# Mutating a minibinder against a bacterial Rieske protein

Our target is a bacterial Rieske (2Fe-2S) protein, with this sequence: MSAEGRRYVVARVHELPPGARKLVTIERREIGVFNVGGEFFALRNRCPHQGASLCAGRLVPVVQSRAPGDHKMGDQTLLQCPWHGWEFDIRDGQSWCDPGRLRVRSYDVEVERGDEVGDSERIVDGLVMGPYRADSYPVAVEDGDVVVRLG

We start from this 91-residue minibinder: LTAENLFVSYDPRNNVLALNSPDGQYDYDPEKGTIMDSKNSTDKKPSPELQAFLKEIHARGVKKAKGPEPVPLDLSDAEKEKLVELLKKLQ

Predicted complex (target, then binder):
Amino acid sequence: MSAEGRRYVVARVHELPPGARKLVTIERREIGVFNVGGEFFALRNRCPHQGASLCAGRLVPVVQSRAPGDHKMGDQTLLQCPWHGWEFDIRDGQSWCDPGRLRVRSYDVEVERGDEVGDSERIVDGLVMGPYRADSYPVAVEDGDVVVRLG
Amino acid sequence: LTAENLFVSYDPRNNVLALNSPDGQYDYDPEKGTIMDSKNSTDKKPSPELQAFLKEIHARGVKKAKGPEPVPLDLSDAEKEKLVELLKKLQ
């Protein structure tokens, strides 16, 4: 084992354009590899809550609005688990919650709450760290290859 | 790792029993009879008691699965406490 972990080429860069994702199996783990705005990230395809296929979930870009003059306001992209809607930062797998937002999944009210399932950016007043962290892995571009490291 | 935080699911696509918690995830491989720490890819051999328990739980997962999607498995509080106790001995 190298000190940098075990190296796996999962795609050529051109095969994974911005907005694309690819599910790969490495060392008996399903790992989703995502190109988000030209940056690459990798999360395990398993929600730490109850084991759903996390990487089948929707990506939700989030912009915080609390510091309108601060050009260094962090943007996040959250991956929404398809079972219970837990959301995980694509970079490190940490779950985050929007305390000012309710998710209502009921046959009777789903249309009136249509703001929570789109691909559009979500503007929030702040996020609170959640209790779960999905497994994440380092990803780098090396000589035109997208490389995931395990270990 | 506590019984309250432990959730078990079966992943039929990879034929693994997934042990999920906020503190970490483990995969039981029924073919090898080993448990792998999700972050370190380190296989460990469970005790005979843990092995028997995991095999029974895996069988429940196989019967419940209806395709490639993972399925949650319902374990009693006592079963979760037993599993946590046995997993803590896995060094």

Every structure here is computed, and every verdict on binding is drawn from those models rather than from measurement.

## Step 1: Asp27 to Val

It would seem that mutating the binder's Asp27 to Val leaves predicted affinity for the target much lower. Asp27 sits in the third strand, where it forms salt bridges with the target's Arg44 and Arg46. Valine has no charge to offer those arginines, and the variant finds no dependable binding position. Our starting sequence remains the working design.

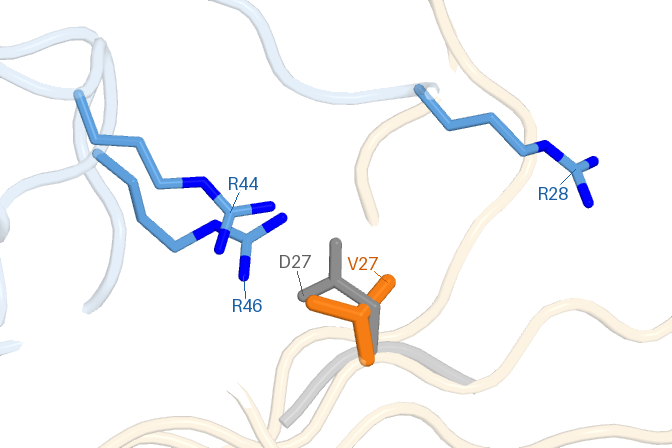
Asp27 to Val, laid onto the earlier design's pose near target Arg28, Arg44 and Arg46, with the old side chain gray, the new one orange and the target's residues blue. Each close-up shows one of several predicted models, with close polar atoms joined by dashes; the text goes by what most predictions agree on, which may be fewer bonds.

## Step 2: Asp27 to Asn

When Asp27 to Asn is introduced, the modelled complex is far weaker. This is a gentler change, since asparagine keeps roughly the same shape and can still hydrogen bond. Yet the binder's placement again becomes uncertain, so we can infer that Arg44 and Arg46 need the negative charge itself. We keep the aspartate.

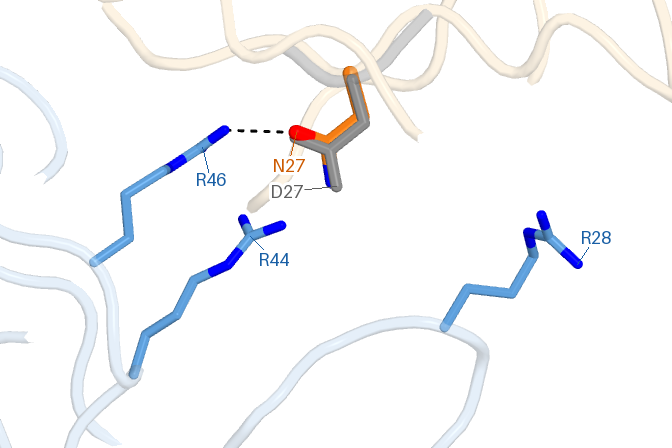
Asp27 to Asn, with target Arg28, Arg44 and Arg46.

## Step 3: Lys39 to Leu

The Lys39 to Leu variant is expected to bind less tightly than the working design. This loop lysine has no lasting contact with the target, and yet with leucine the model cannot settle on a complex. The contacts don't explain the loss, and lysine stays.

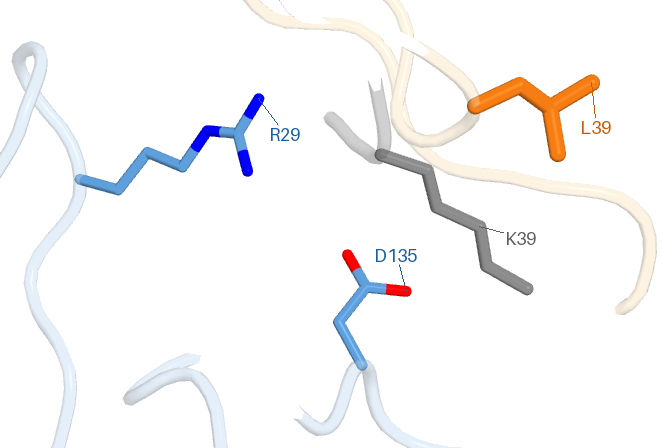
Lys39 to Leu, laid onto the earlier design's pose, with target Arg29 and Asp135.

## Step 4: Pro72 to Asn

Against the target, the Pro72 to Asn form is predicted to perform on a par with the working design. The loop proline rests against the target's Trp83. Asparagine keeps that contact and adds a hydrogen bond to the target's Gln50. Why no gain? Perhaps the bond only replaces one with water. We stay with proline.

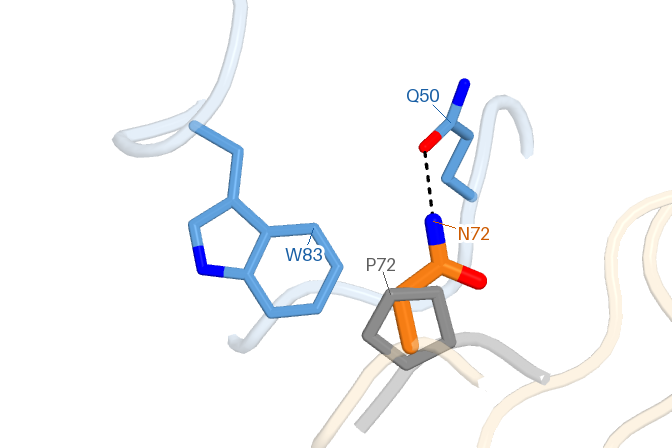
Pro72 to Asn, with target Gln50 and Trp83.

## Step 5: Arg13 to Phe

The computed affinity of the Arg13 to Phe variant, set against the working design, comes out far behind. Arg13 reaches from a binder loop to form a salt bridge with the target's Glu30. Phenylalanine removes that pairing and brings a bulky, nonpolar ring toward an acidic group, and no reliable complex emerges. Either effect could be responsible, and we drop the mutation.

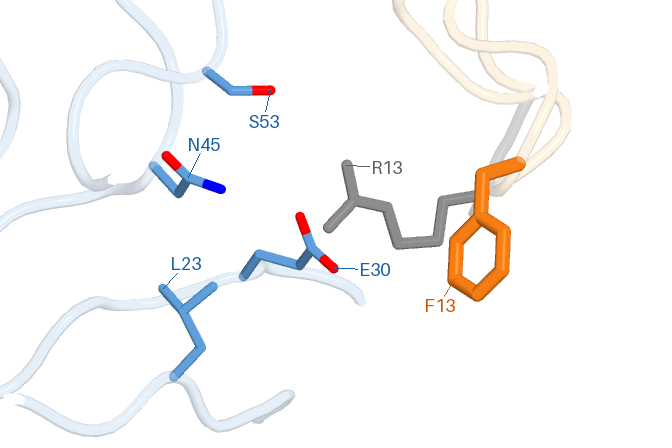
Arg13 to Phe, with target Leu23, Glu30, Asn45 and Ser53.

## Step 6: Arg13 to Ser

Of the two, the working design and the Arg13 to Ser variant, neither is predicted to be the better binder. Serine also gives up the salt bridge to Glu30, and it holds no consistent contact of its own. So that bridge looks dispensable here, and the trouble with phenylalanine probably lies in what it adds. With nothing gained, we keep arginine.

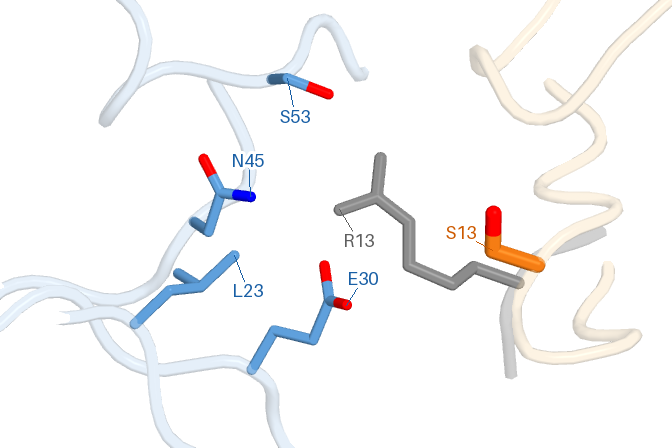
Arg13 to Ser, with target Leu23, Glu30, Asn45 and Ser53.

## Step 7: Phe7 to Val

It would seem that Phe7 to Val leaves modelled affinity lower. In the binder's first strand, the phenylalanine ring lies against the target's Gln50. Valine is still hydrophobic, but it is shorter and branches close to the backbone, so it may be unable to reproduce that contact. The docking becomes uncertain, and the working design is unchanged.

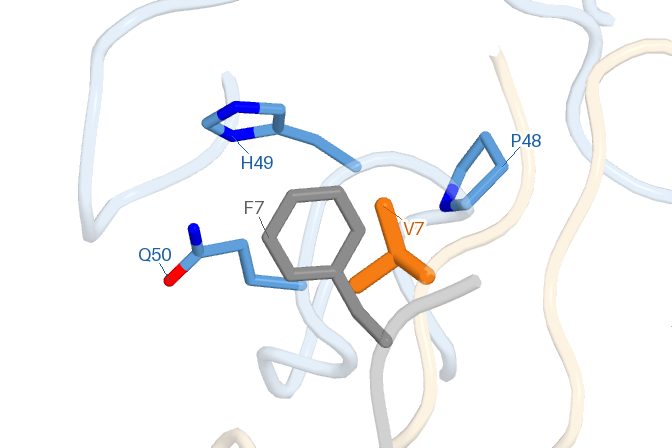
Phe7 to Val, with target Pro48, His49 and Gln50.

## Step 8: Ser38 to Glu

When Ser38 to Glu is introduced, the predicted complex is about as tight as before. The loop serine makes a backbone hydrogen bond to the target's Arg29. Glutamate forms salt bridges with Arg29 and Arg44, hydrogen bonds to Tyr137, and presses against Arg29 and Asp135, whose negative charge it shares.

Elsewhere, binder Phe7 meets target His49 and binder Asn14 meets target Arg28. The like-charge pairings of binder Asp11 with Glu30 and binder Lys32 with Arg28 disappear. That sounds attractive, but repulsion from Asp135 and the cost of shedding water may cancel the benefit. We keep serine.

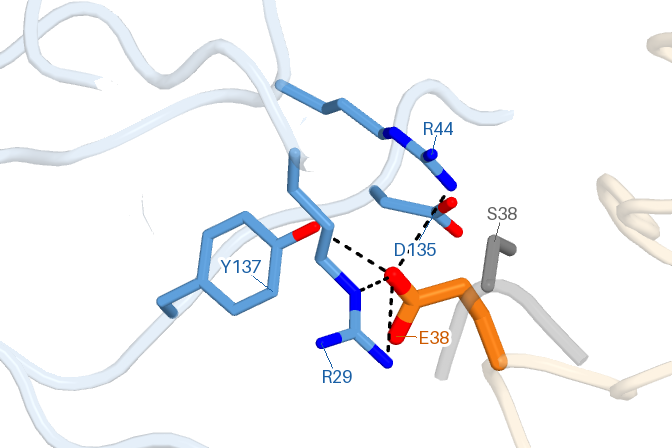
Ser38 to Glu, with target Arg29, Arg44, Asp135 and Tyr137.

## Step 9: Asp29 to Tyr

The Asp29 to Tyr variant should, by prediction, bind about as well as the working design. The binder's Asp29, in the third strand, has no regular partner on the target. Tyrosine reaches the target's Arg28 and lies against it, as aromatic rings often do with arginine. The added contact apparently counts for little, and we leave it behind.

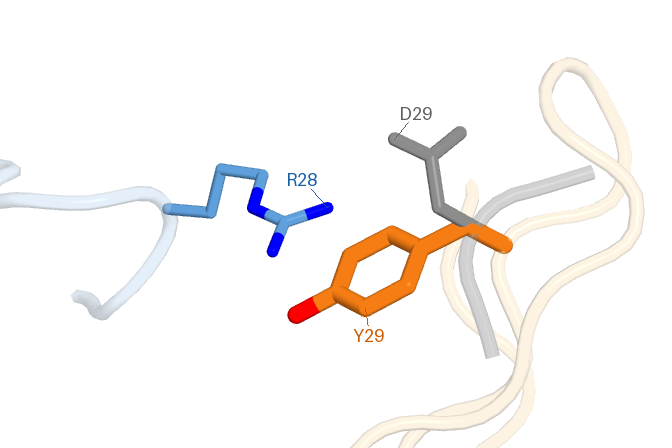
Asp29 to Tyr, with target Arg28.

## Step 10: Pro22 to Ile

Against the target, the Pro22 to Ile form performs level with the working design in the models. The loop proline leans on the target's Tyr132. Isoleucine covers both Tyr132 and Pro131, while binder Phe7 picks up a contact with His49. This patch seems content with either nonpolar side chain, and proline stays.

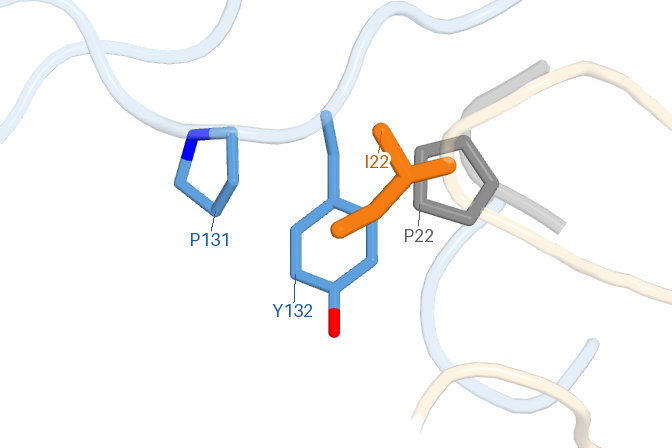
Pro22 to Ile, with target Pro131 and Tyr132.

## Step 11: Asn14 to Arg

The predicted affinity of the Asn14 to Arg variant comes out well behind that of the working design. This loop asparagine only grazes the target's Thr25 and Glu30. You might expect arginine to pair with Glu30, but the model yields no trustworthy arrangement. The target's Arg28 and Arg46 are also nearby, so a long, positive side chain may be repelled. We discard it.

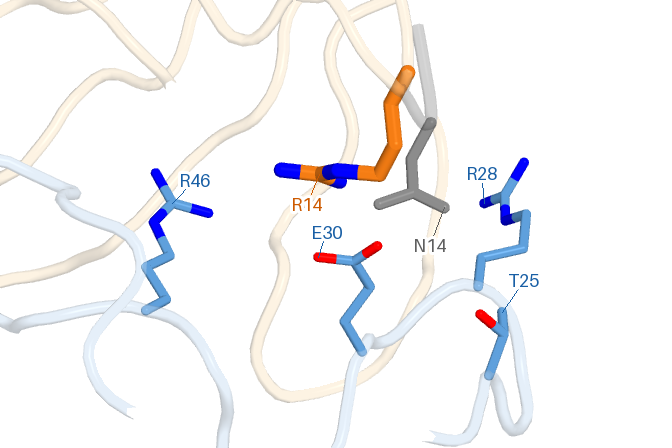
Asn14 to Arg, with target Thr25, Arg28, Glu30 and Arg46.

## Step 12: Pro70 to Gln

Between the working design and the Pro70 to Gln variant, the better predicted binder is the working design, by a wide margin. Pro70 sits in a loop, nestled against the target's Ala52. With glutamine, the binder has no clear position on the target. Proline plausibly provides both a compact nonpolar surface and a stiff backbone, which a flexible polar residue cannot supply. We keep it.

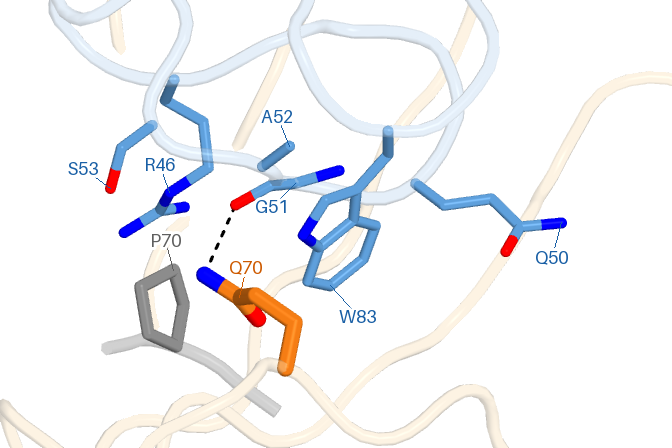
Pro70 to Gln, with target Arg46, Gln50, Gly51, Ala52, Ser53 and Trp83.

## Step 13: Ala18 to Asn

It would seem that Ala18 to Asn leaves computed affinity far lower. The alanine's methyl group, on the binder's second strand, sits against the target's Arg46, which also pairs with binder Asp27. A larger, polar side chain may crowd that arginine and disturb the pairing, though the variant's docking is too uncertain to show this. Alanine stays.

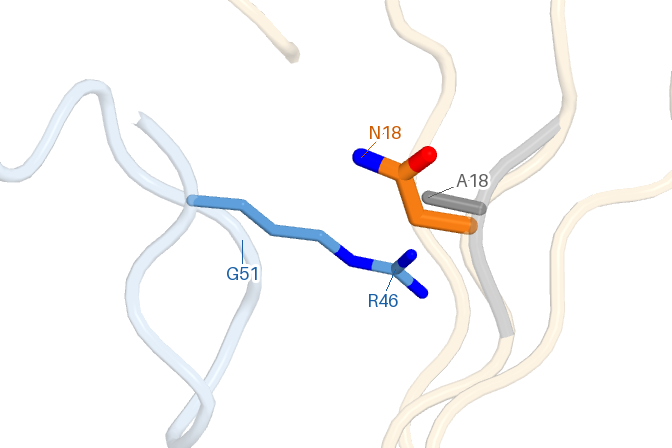
Ala18 to Asn, with target Arg46 and Gly51.

## Step 14: Arg13 to Ile

When Arg13 to Ile is introduced, the modelled complex is weaker. The salt bridge to the target's Glu30 is gone, and the binder's placement is again in doubt. Recall that serine loses the same bridge without harm. Taken together, the variants suggest that this position accepts polar side chains but tolerates large hydrophobic ones poorly. We retain arginine.

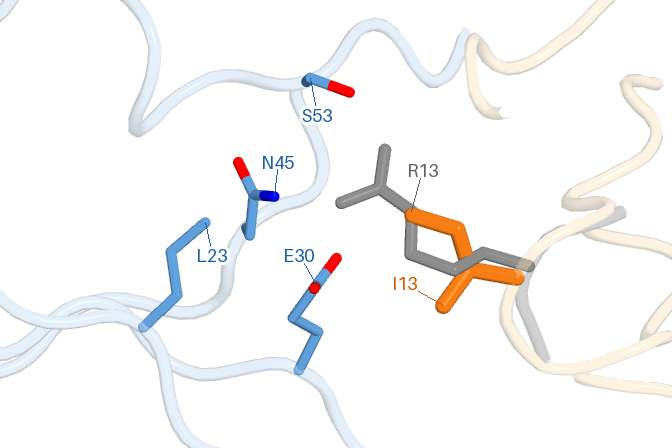
Arg13 to Ile, with target Leu23, Glu30, Asn45 and Ser53.

## Step 15: Phe7 to Gly

The Phe7 to Gly variant is expected to bind far more tightly than the working design. The ring that lay against the target's Gln50 is gone, and glycine only brushes His49 and Gln50. But look at the rest of the binder. Ser9 now hydrogen bonds to the backbone of Gln50, Asn14 hydrogen bonds to Glu30, and Asn20 settles against Pro48.

A reasonable reading is that removing the side chain lets the binder sit closer to this target loop. Valine may lose the ring's contact while remaining bulky enough to block that approach. The Gly7 variant becomes our working design.

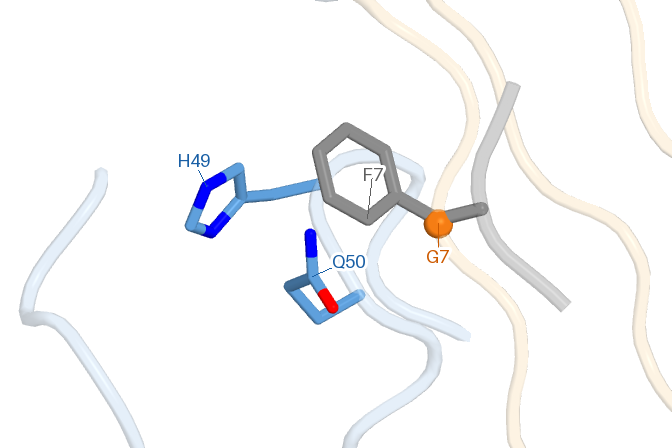
Phe7 to Gly, with target His49 and Gln50.

## Step 16: Asn14 to Leu

Against the target, the Asn14 to Leu form is predicted to perform better than the working design, which now carries Gly7. Leucine gives up the hydrogen bond to Glu30 and makes only glancing contact with the target's Thr25, Arg28 and Arg46. Meanwhile, binder Asp11 gains a salt bridge with Arg46, and binder Arg13 lies against Glu30 and hydrogen bonds to Ser53.

The benefit therefore looks indirect. Leucine may help this loop seat its other side chains, without the positive charge that arginine brings to position 14. We carry Leu14 forward alongside Gly7.

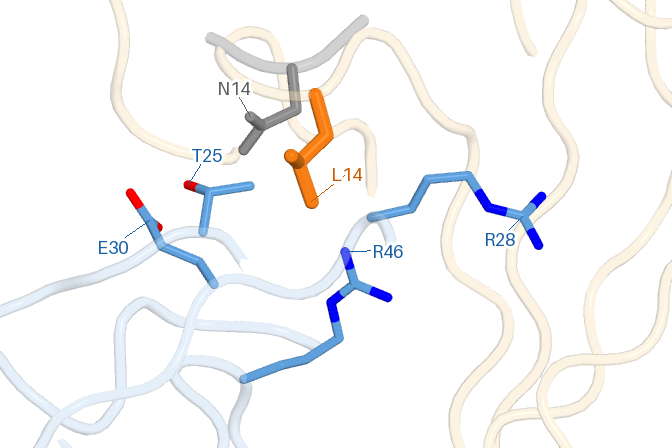
Asn14 to Leu, with target Thr25, Arg28, Glu30 and Arg46.

## Step 17: Val16 to Asp

The computed affinity of the Val16 to Asp variant, set against the working design, comes out behind. Valine, in the second strand, just skims the target's Arg46. Aspartate forms a salt bridge with it, and binder Asp29 gains another with Arg28.

However, binder Ser9 loses its hydrogen bond to the Gln50 backbone, Arg13 no longer lies snugly against Glu30, and Ser41 loses its backbone hydrogen bond to Arg28. The new charge pairs seem to cost more in fit than they return, so we keep valine.

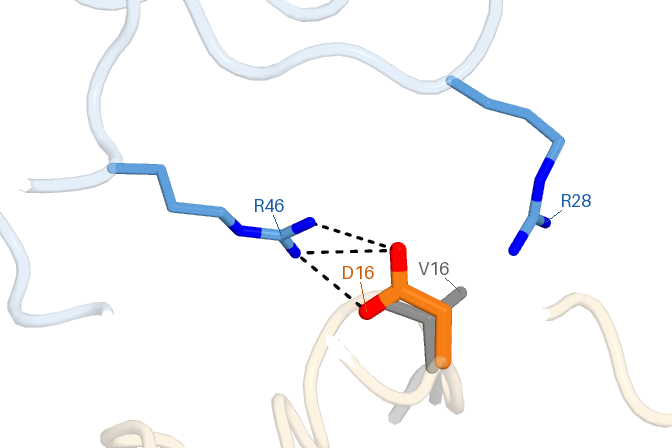
Val16 to Asp, with target Arg28 and Arg46.

## The resulting design

Our best design carries Phe7 to Gly and Asn14 to Leu. It is predicted to bind far better than the starting minibinder, and its interface is modelled with confidence.

Here is its sequence: LTAENLGVSYDPRLNVLALNSPDGQYDYDPEKGTIMDSKNSTDKKPSPELQAFLKEIHARGVKKAKGPEPVPLDLSDAEKEKLVELLKKLQ

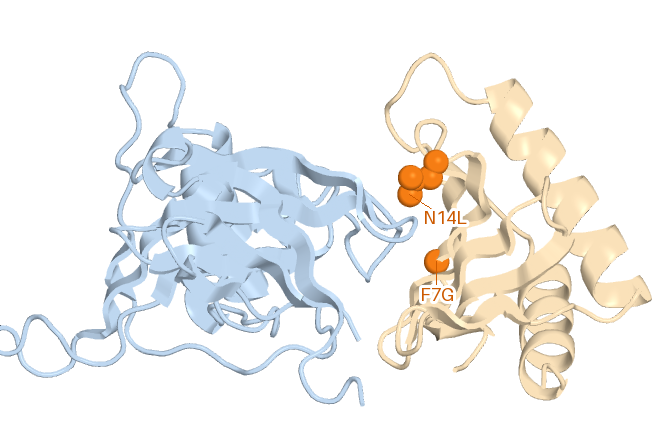
The whole final complex, with the target pale blue, the binder pale orange and the side chains that differ from the start as orange spheres.

## What this target wants from a binder

The predictions favor a binder that meets the target's arginines with well-placed acids. Binder Asp27 pairs with Arg44 and Arg46 and appears to need its charge. Asp11 also pairs with Arg46, and Asp43 with Arg28, though neither is varied here.

Close fit seems just as important. The models favor glycine at binder position 7, with Ser9 and Asn20 engaging target Gln50 and Pro48. They favor a small alanine at 18 against Arg46, and proline at 70 against Ala52, Ser53 and Trp83. Near target Glu30, they prefer a polar residue at 13 and leucine at 14. Binder positions 22, 29, 38 and 72 each accept the alternative tried, without predicted gain.

The changes to avoid, on these predictions, are neutralizing Asp27, placing large hydrophobic residues at 13 or arginine at 14, and introducing valine at 7, asparagine at 18, leucine at 39 or glutamine at 70. Be wary, too, of adding a salt bridge that disturbs existing contacts, as aspartate at 16 does. On this target, the predicted gains come from mutations that make little contact themselves and appear to let their neighbors fit better.